# A helical minibinder against a HEPN domain protein

The starting design is a 94-residue minibinder with three helices. It lays helix 1 across its target, a HEPN domain protein from Methanoculleus, while helix 3 rests against a target loop.

Target sequence: MDANMREAGRWLRQGERDLVSARNSCRSGDFEWACFQAQQSAEKTLKALLYARGYRRILTHSVYELIREIGEYEPSFLALKSEAKALDAAYITTRYPDSIVGNLTPSEYYDREDAEECIEHADSICSAAREALAG

Starting binder: HRRRRRRRALLRELQEIIIDAYLVLIEAEEAKAGDGDAEEAEEAEAAIAEEADELRRRFERVVRALRALDPELAEEAREIFERVLEEILRLLAR

Backbone model:
């Protein structure tokens, strides 16, 4: 296994672990944490794809930007743009609480349905990334 | 009922614009932190400036509509958006 694939494996394993954490957080009622962890899962699994192709430093936190980059050579990933945008929204609102209009905290802004949607989005992205790495 | 639904839709749209502005801010920070060549950096910054202009135009259209329904929320949304936009422009000016 070459160095690129070894690094990709590390990122994929952690991305999959983050998704497990998101599910645990949702079960516990920590919905804003579940959404954040879902975004982290998607970010890491998409970075795994780019590392497999020899990318060295990937600084963005945007799932949408990662999807666009991957779509340059794997167009099927562009079908995940809306999922990616939803996860980026969760990253912003949990990272920057003062981005939320109406004087709400992230914990007040997100509910169980939101967390379940974020987890579903991340699961779709992780599944696509795992399949692409296997191929 | 119609008025309440419209208020909620406009608020949701403004929230989306503010989120997009934060994403543009992150892009600007990444462009300034990169060590790419000057031509590549200039191209990225021009694209970021164009995105910021589009967000401002969209924001102004939507916030004007919300102000007719809920002036306090419209003012809050404007304060948040202006703060983020100012930071984007500050980074681009460096």
């Amino acid at each position: 296994m070459d160095a690129n694939m070894r690094e990709a494996g590390r990122w994929l394993r952690q991305g999959e672990r983050d998704l497990v954490s998101a599910r645990n957080s949702c079960r516990s009622g920590d919905f804003e944490w579940a959404c954040f962890q879902a975004q982290q899962s998607a970010e890491k699994t998409l970075k795994a794809l780019l590392y497999a192709r020899g990318y060295r430093r990937i600084l963005t936190h945007s799932v949408y930007e990662l999807i666009r980059e991957i779509g340059e050579y794997e167009p099927s990933f562009l079908a995940l743009k809306s999922e990616a945008k939803a996860l980026d929204a969760a990253y912003i609102t949990t990272r920057y609480p003062d981005s939320i209009v109406g004087n709400l905290t992230p914990s007040e802004y997100y509910d169980r349905e939101d967390a379940e949607e974020c987890i579903e989005h991340a699961d779709s992205i992780c599944s696509a990334a795992r399949e692409a790495l296997a191929g | 009922h119609r008025r309440r639904r419209r208020r909620r839709a406009l608020l949701r749209e403004l929230q989306e614009i503010i989120i997009d502005a934060y994403l543009v801010l992150i892009e600007a920070e990444e462009a300034k932190a990169g060590d790419g060549d000057a031509e590549e950096a200039e191209e990225a910054e021009a694209a970021i400036a164009e995105e910021a202009d589009e967000l401002r135009r969209r924001f102004e259209r939507v916030v004007r509509a919300l102000r007719a329904l809920d002036p306090e929320l419209a003012e809050e949304a404007r304060e948040i958006f202006e703060r983020v936009l100012e930071e984007i422009l500050r980074l681009l000016a460096r």

Along binder helix 1, Leu11 and Gln15 meet the target loop around Val101, Ile19, Tyr22 and Leu23 gather on target Ile92, and Glu30 reaches target Leu59. All structures and binding outcomes here are computed, and none has been measured. Each mutant is compared with the baseline, the best design up to that point.

## Along helix 1

Binder Leu11 packs against target Val101, and binder Ile18 against target Ser99. Does Leu11→Pro + Ile18→Leu disrupt association with the target? Yes, in the prediction it does. Pro11 makes no steady contact, and Leu18 only grazes target Ser99 and Val101. Proline also suits a helix poorly, though either edit could be responsible.

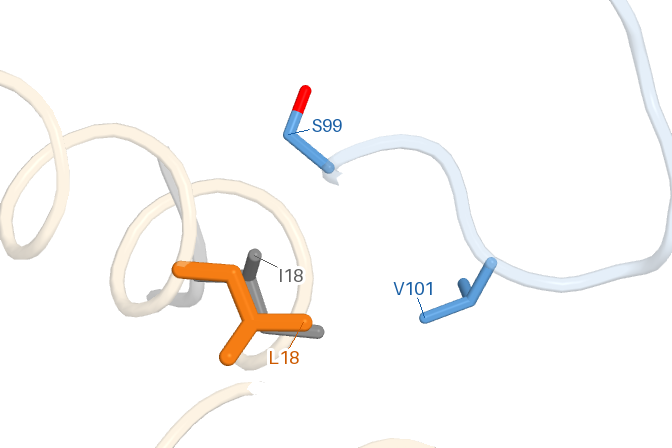
Ile18→Leu beside target Ser99 and Val101, with the old side chain gray, the new one orange and target residues blue. The close-ups each come from a single predicted structure, whose polar contacts are dashed; the text counts only contacts that most of the models share.

Binder Glu27 sits near the like-charged target Glu65, while binder Glu76 packs on target Val101 and hydrogen-bonds to the backbone of Gly102 and Asn103. Which way does predicted binding move with Glu27→Lys + Glu76→Ser? It stays about flat, so neither edit is kept. Lys27 forms a salt bridge with target Glu65, but the short Ser76 hardly reaches the loop. A gain and a loss may be cancelling.

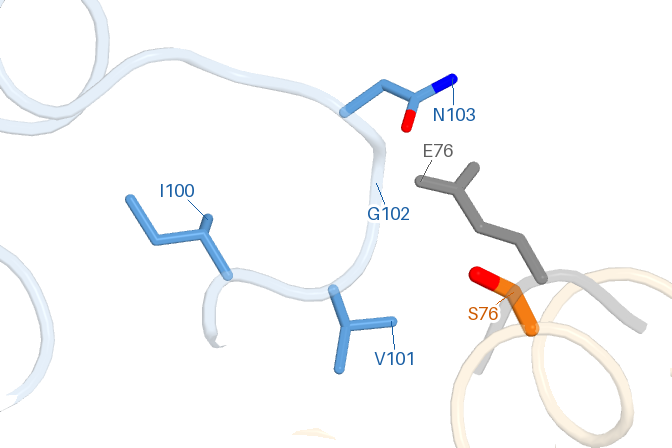
Glu76→Ser beside the target loop from Ile100 to Asn103.

Binder Ile19 packs on target Ala89, Ile92 and Thr93, and binder Ile26 brushes target Tyr91, Ile92 and Tyr96. Binder Glu27 still faces target Glu65, and binder Glu42 has no steady contact. Does Ile19→Val + Ile26→Asn + Glu27→Lys + Glu42→Arg undermine what the baseline does well? No, it is predicted to build on it, and all four edits carry forward.

Val19 settles on target Asp88, Ala89 and Ile92, and Asn26 hydrogen-bonds to target Arg95 and Tyr96. Lys27 pairs with target Glu65 and lies along Leu59 and Thr60, while Arg42 stays uninvolved. Binder Asp20 also gains a salt bridge to target Lys85. Better matching of charge and polarity plausibly helps, but no edit can claim the credit alone.

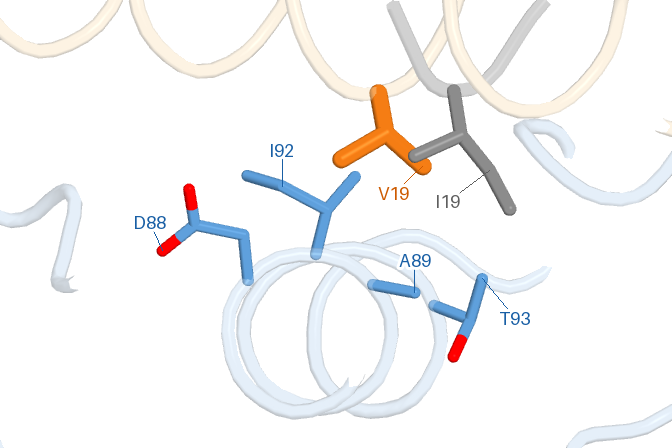
Ile19→Val among target Asp88, Ala89, Ile92 and Thr93.

## The central patch and helix 3

Binder Leu23 nestles among target Ser62, Asp88, Tyr91 and Ile92, and binder Ile80 rests on target Ser99 and Val101. Binder Glu40 has no steady contact, and Ala44 just brushes target Leu59. Would Leu23→Trp + Glu40→Ala + Ala44→Gln + Ile80→Asn mature affinity? No, it erodes predicted affinity. Trp23 adds target His61 and Asn80 bonds to the target backbone, but binder Val19, Asn26 and Lys27 each lose a contact. Ala40 and Gln44 hold nothing. The large indole may nudge helix 1 out of place.

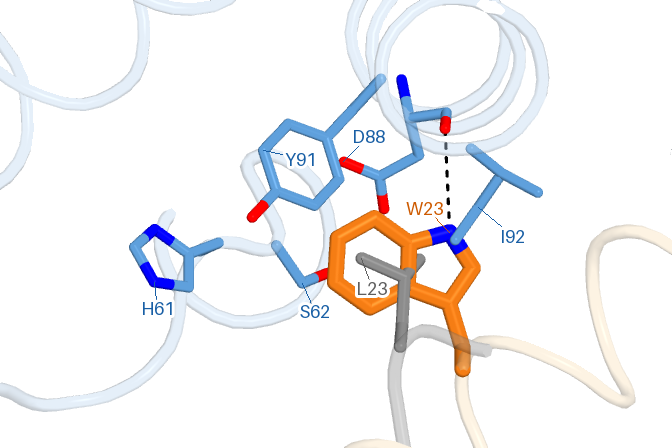
Leu23→Trp among target His61, Ser62, Asp88, Tyr91 and Ile92.

Binder Val19 sits on target Asp88, Ala89 and Ile92, with binder Ile80 on target Ser99 and Val101. How does Val19→Leu + Ile80→Leu stack up against the baseline? Far behind on predicted binding. Leu80 keeps the same partners, but Leu19 loses target Asp88, and the salt bridge from binder Arg83 to target Asp98 disappears. Leucine branches farther from the backbone than valine or isoleucine, so shape may matter at one or both sites.

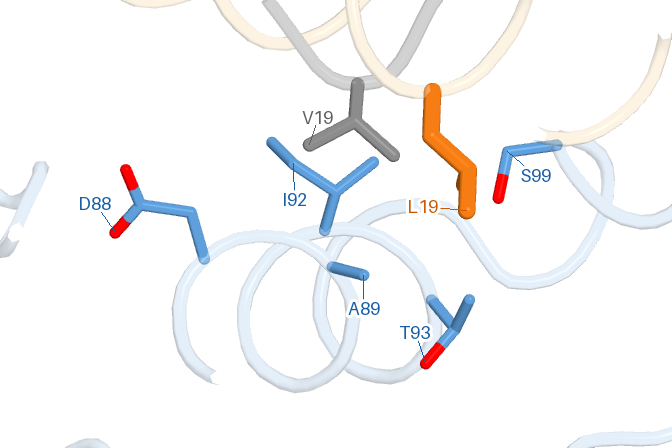
Val19→Leu near target Asp88, Ala89 and Ile92.

Binder Glu30 packs on target Leu59 and hydrogen-bonds to His61, while binder Ile80 lies against the target's Val101 loop. Should we expect Glu30→Trp + Ile80→Tyr to keep, gain or lose binding? It is predicted to lose a great deal. No reliable bound arrangement emerges, so there are no new contacts to read. The aromatic rings may simply be too large.

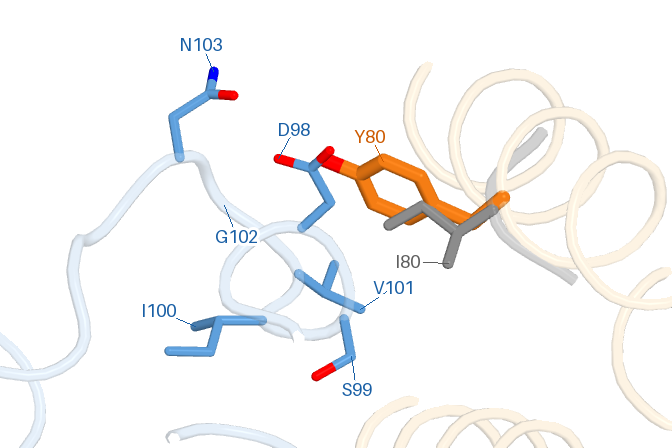
Ile80→Tyr beside the target stretch from Asp98 to Asn103.

Binder Leu11 touches target Val101, and binder Arg83 pairs with target Asp98. Does Leu11→Ile + Arg83→Lys disrupt association? No, modelled association is essentially unaffected, and the baseline stays. Ile11 only skims target Val101, but Lys83 preserves the salt bridge, suggesting that either positive side chain can serve.

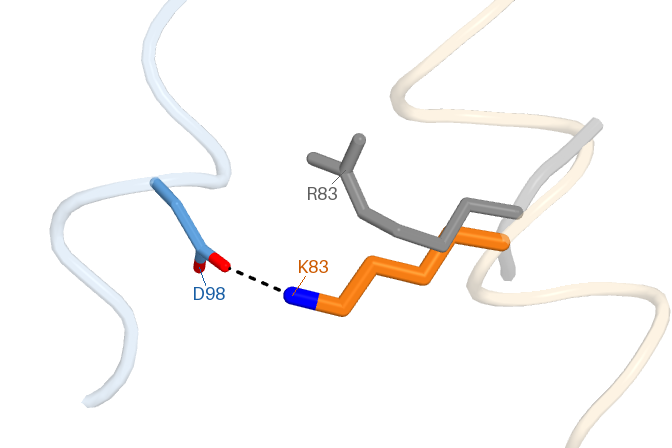
Arg83→Lys opposite target Asp98.

Binder Glu16 has no steady partner, while binder Glu76 packs on target Val101 and bonds to the Gly102 backbone. Where does predicted binding go with Glu16→Ala + Glu76→Val? Nowhere much, and the edits are dropped. Ala16 remains free and Val76 has little hold on the loop. Binder Ala77 now packs on target Val101, perhaps compensating.

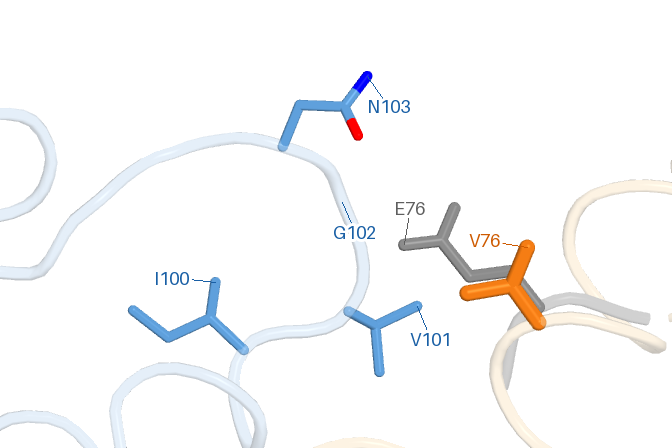
Glu76→Val beside target Val101 and Gly102.

## Around target Tyr96 and Leu59

Binder Val24 makes no steady contact, and binder Asn26 hydrogen-bonds to target Arg95 and Tyr96. Does Val24→Ala + Asn26→Phe undermine the baseline? No, it keeps pace in the prediction, without replacing it. Phe26 packs on target Tyr91, Ile92 and Tyr96, while binder Ile18, Val19 and Tyr22 each shed a contact. Aromatic packing seems a roughly even trade for the hydrogen bonds.

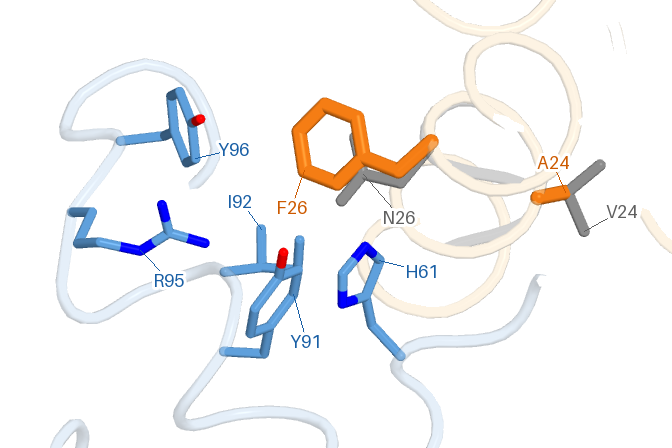
Asn26→Phe + Val24→Ala, with target Tyr91, Ile92, Arg95 and Tyr96.

Binder Glu16 is unengaged, and binder Glu30 meets target Leu59 and His61. Is Glu16→Val + Glu30→Asn an affinity-maturing change? No, computed affinity falls. Val16 finds no partner, and Asn30 trades the bond to target His61 for one to the Leu59 backbone. Binder Leu23, Asn26 and Lys27 also lose contacts, so the shorter side chain may be shifting this end of the helix.

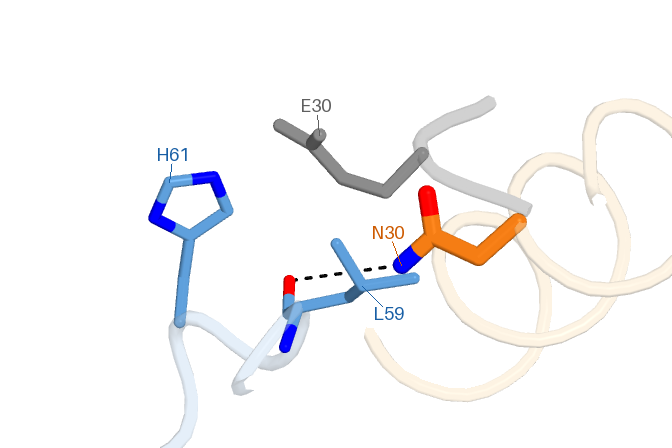
Glu30→Asn near target Leu59 and His61.

Neither binder Leu25 nor binder Leu69 touches the target steadily. How does Leu25→Met + Leu69→Tyr compare on predicted binding? It comes out ahead and becomes the baseline. Met25 reaches target Tyr96, although binder Asn26 loses its bond to target Arg95. Flexible methionine packs well against aromatic rings, which may explain the gain, but Tyr69 could contribute without touching the target.

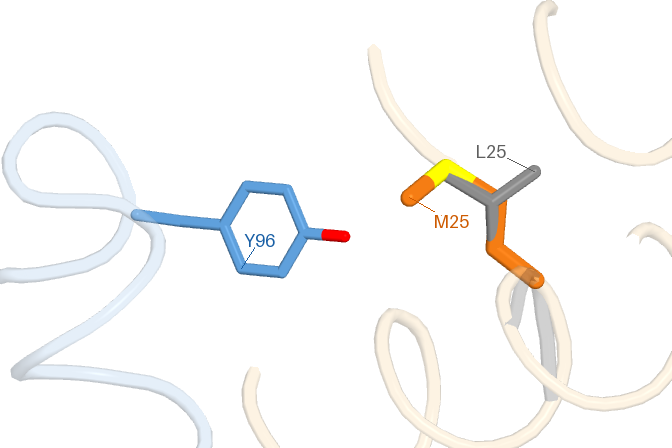
Leu25→Met beside target Tyr96.

Binder Tyr22 packs on target Ile92, Tyr96 and Ser99, and binder Glu30 still engages target Leu59 and His61. Will Tyr22→His + Glu30→Thr keep, gain or lose binding? It is expected to lose binding. His22 retains the same partners with a smaller, more polar ring, while Thr30 keeps only target Leu59. The bond to target His61 is missing again, a plausible part of the cost.

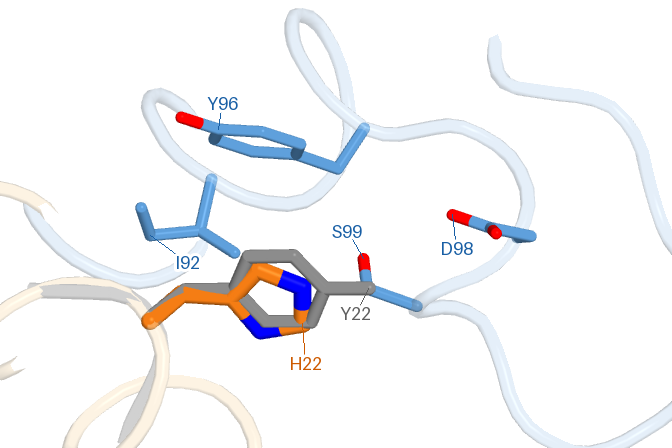
Tyr22→His among target Ile92, Tyr96, Asp98 and Ser99.

Binder Leu11 touches target Val101, and binder Gln15 bonds to the backbone of target Ser99 and Val101. Binder Leu23 fills the patch by target Tyr91 and Ile92, and binder Asn26 bonds to target Tyr96. Does Leu11→Phe + Gln15→Leu + Leu23→Gln + Asn26→Tyr disrupt association? Yes, severely in the prediction, which yields no trustworthy placement. Leu15 cannot make side-chain hydrogen bonds, and Gln23 puts an amide where a nonpolar group packed. Either is a plausible cause, as is the added bulk at the other sites.

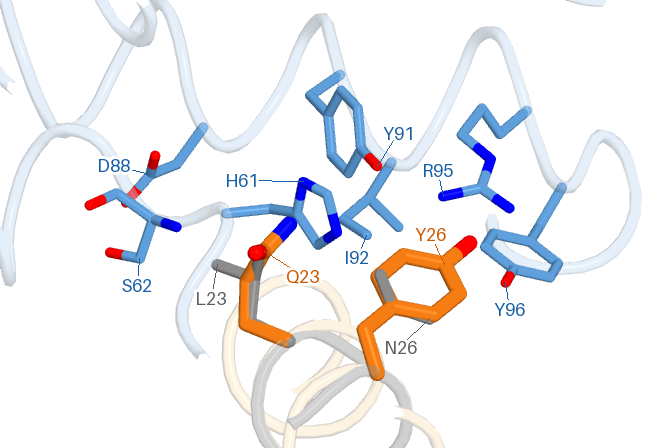
Leu23→Gln + Asn26→Tyr laid onto the earlier design's pose, near target Tyr91, Ile92, Arg95 and Tyr96.

## The rim and the scaffold

Binder Glu51 lies near the like-charged target Glu65, and binder Glu76 holds target Val101 and Gly102. Which direction does predicted binding take with Glu51→Arg + Glu76→Ser? Downward. Arg51 removes the repulsion but gains no steady partner, and Ser76 scarcely meets the loop. Unlike the earlier Ser76 mutant, this one has no new salt bridge to offset that loss.

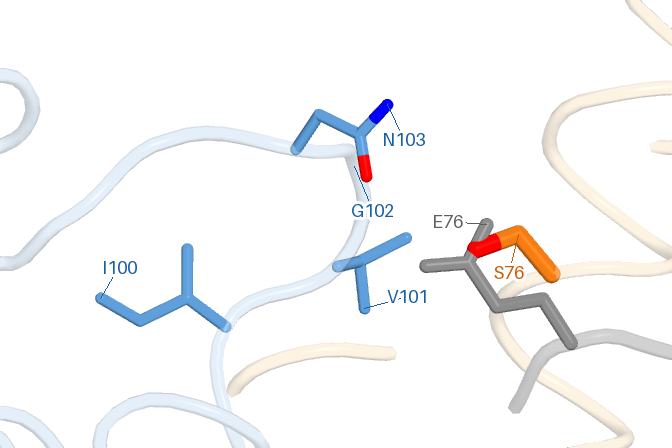
Glu76→Ser alongside target Ile100, Val101, Gly102 and Asn103.

Binder Ile17 and Ala49 have no steady target contacts. Does Ile17→Leu + Ala49→Gly undermine the baseline? No, it is predicted to improve on it, and both edits are kept. Neither new residue engages the target, so the contacts do not explain the gain.

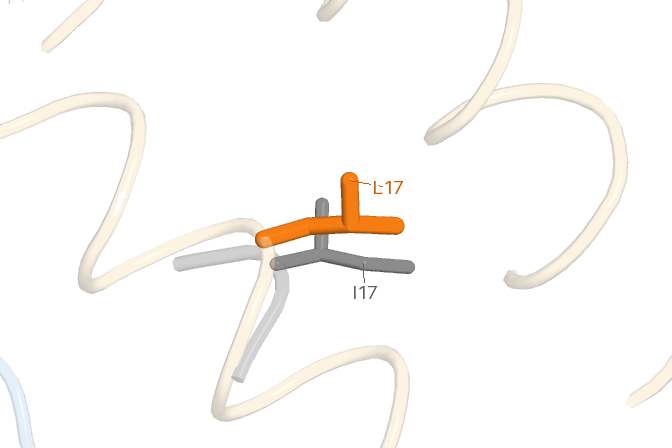
Ile17→Leu, with no target residue close enough to draw.

Binder Arg12 and Phe59 likewise have no steady target partners. Would Arg12→Ala + Phe59→Ile mature affinity? No, predicted affinity declines. Both sites stay unengaged, and binder Glu16 newly packs on target Lys85. That does not account for the loss, though removing the phenylalanine ring might loosen the binder's own packing.

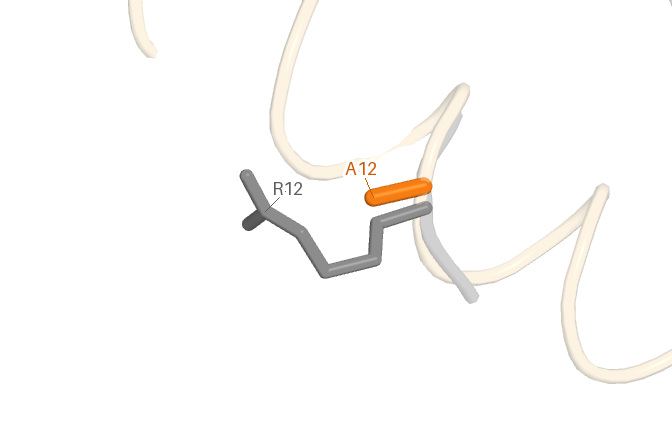
Arg12→Ala, with no target residue within drawing range.

Binder Leu73 grazes target Val101 and Gly102, while binder Arg78 has no steady contact. Where does Leu73→Ala + Arg78→Leu stand against the baseline? Behind it on computed binding. Ala73 only brushes target Val101, and Leu78 finds no partner. So small a contact change leaves the cause uncertain.

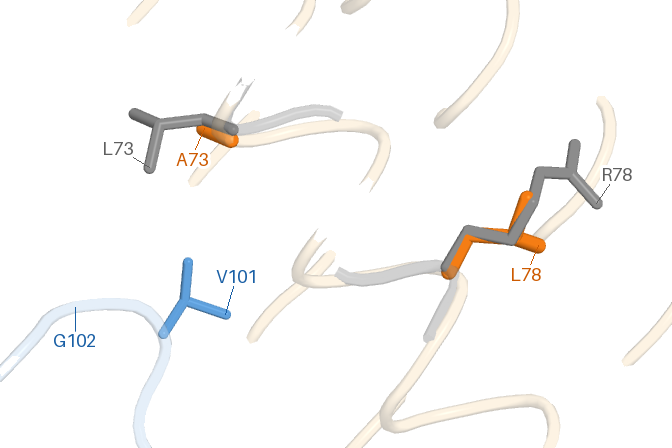
Leu73→Ala + Arg78→Leu, with target Val101 and Gly102.

Binder Asp37 sits in a loop with no steady target contact, and binder Glu76 holds target Val101 and Gly102. Is Asp37→Ser + Glu76→Ser likely to keep, gain or lose binding? The prediction is a loss. Ser37 stays free and Ser76 again falls short of the target loop, although binder Leu73 now packs on target Val101. The recurring pattern suggests that serine costs something here, but it is never tested alone.

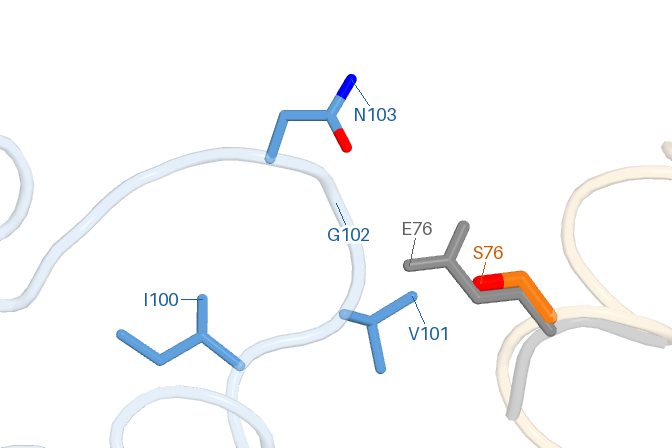
Glu76→Ser next to target Val101, Gly102 and their neighbours.

## What this target wants

The best design carries Ile17→Leu + Ile19→Val + Leu25→Met + Ile26→Asn + Glu27→Lys + Glu42→Arg + Ala49→Gly + Leu69→Tyr. It is predicted to bind far better than the start, with a confidently modelled interface.

Final binder: HRRRRRRRALLRELQELIVDAYLVMNKAEEAKAGDGDAEEAREAEAAIGEEADELRRRFERVVRALRAYDPELAEEAREIFERVLEEILRLLAR

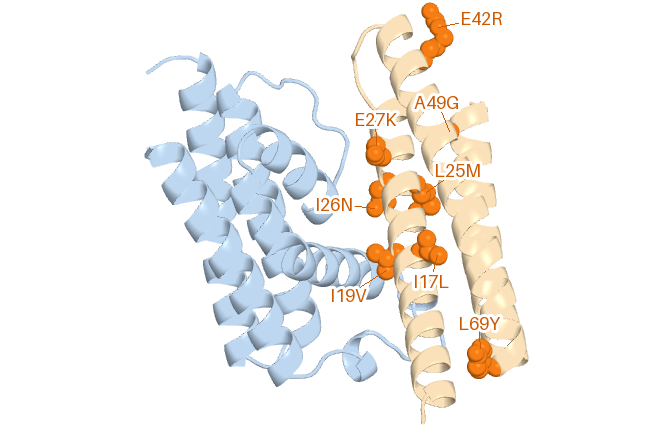
The final complex, with the target pale blue, the binder pale orange and side chains that differ from the start as orange spheres.

The predictions favor a closely fitted helix 1, with compact Val19, aromatic Tyr22 and nonpolar Leu23 around target Ile92. Binder Met25 packs on target Tyr96, and position 26 accepts either hydrogen-bonding asparagine or, in the earlier baseline, phenylalanine. At the target's Val101 loop, they favor nonpolar binder residues at 11, 18 and 80, with Gln15 and Glu76 reaching the backbone, although valine is tolerated at 76.

Around the edges, the favored binder offers Asp20 to target Lys85, Lys27 to target Glu65, Glu30 to target His61, and a positive residue at 83 to target Asp98. The predictions discourage proline at binder position 11, leucine at 19, bulky or polar replacements at 23 and 80, shorter or much larger side chains at 30, and serine at 76. Because every mutant combines edits, these preferences remain inferences.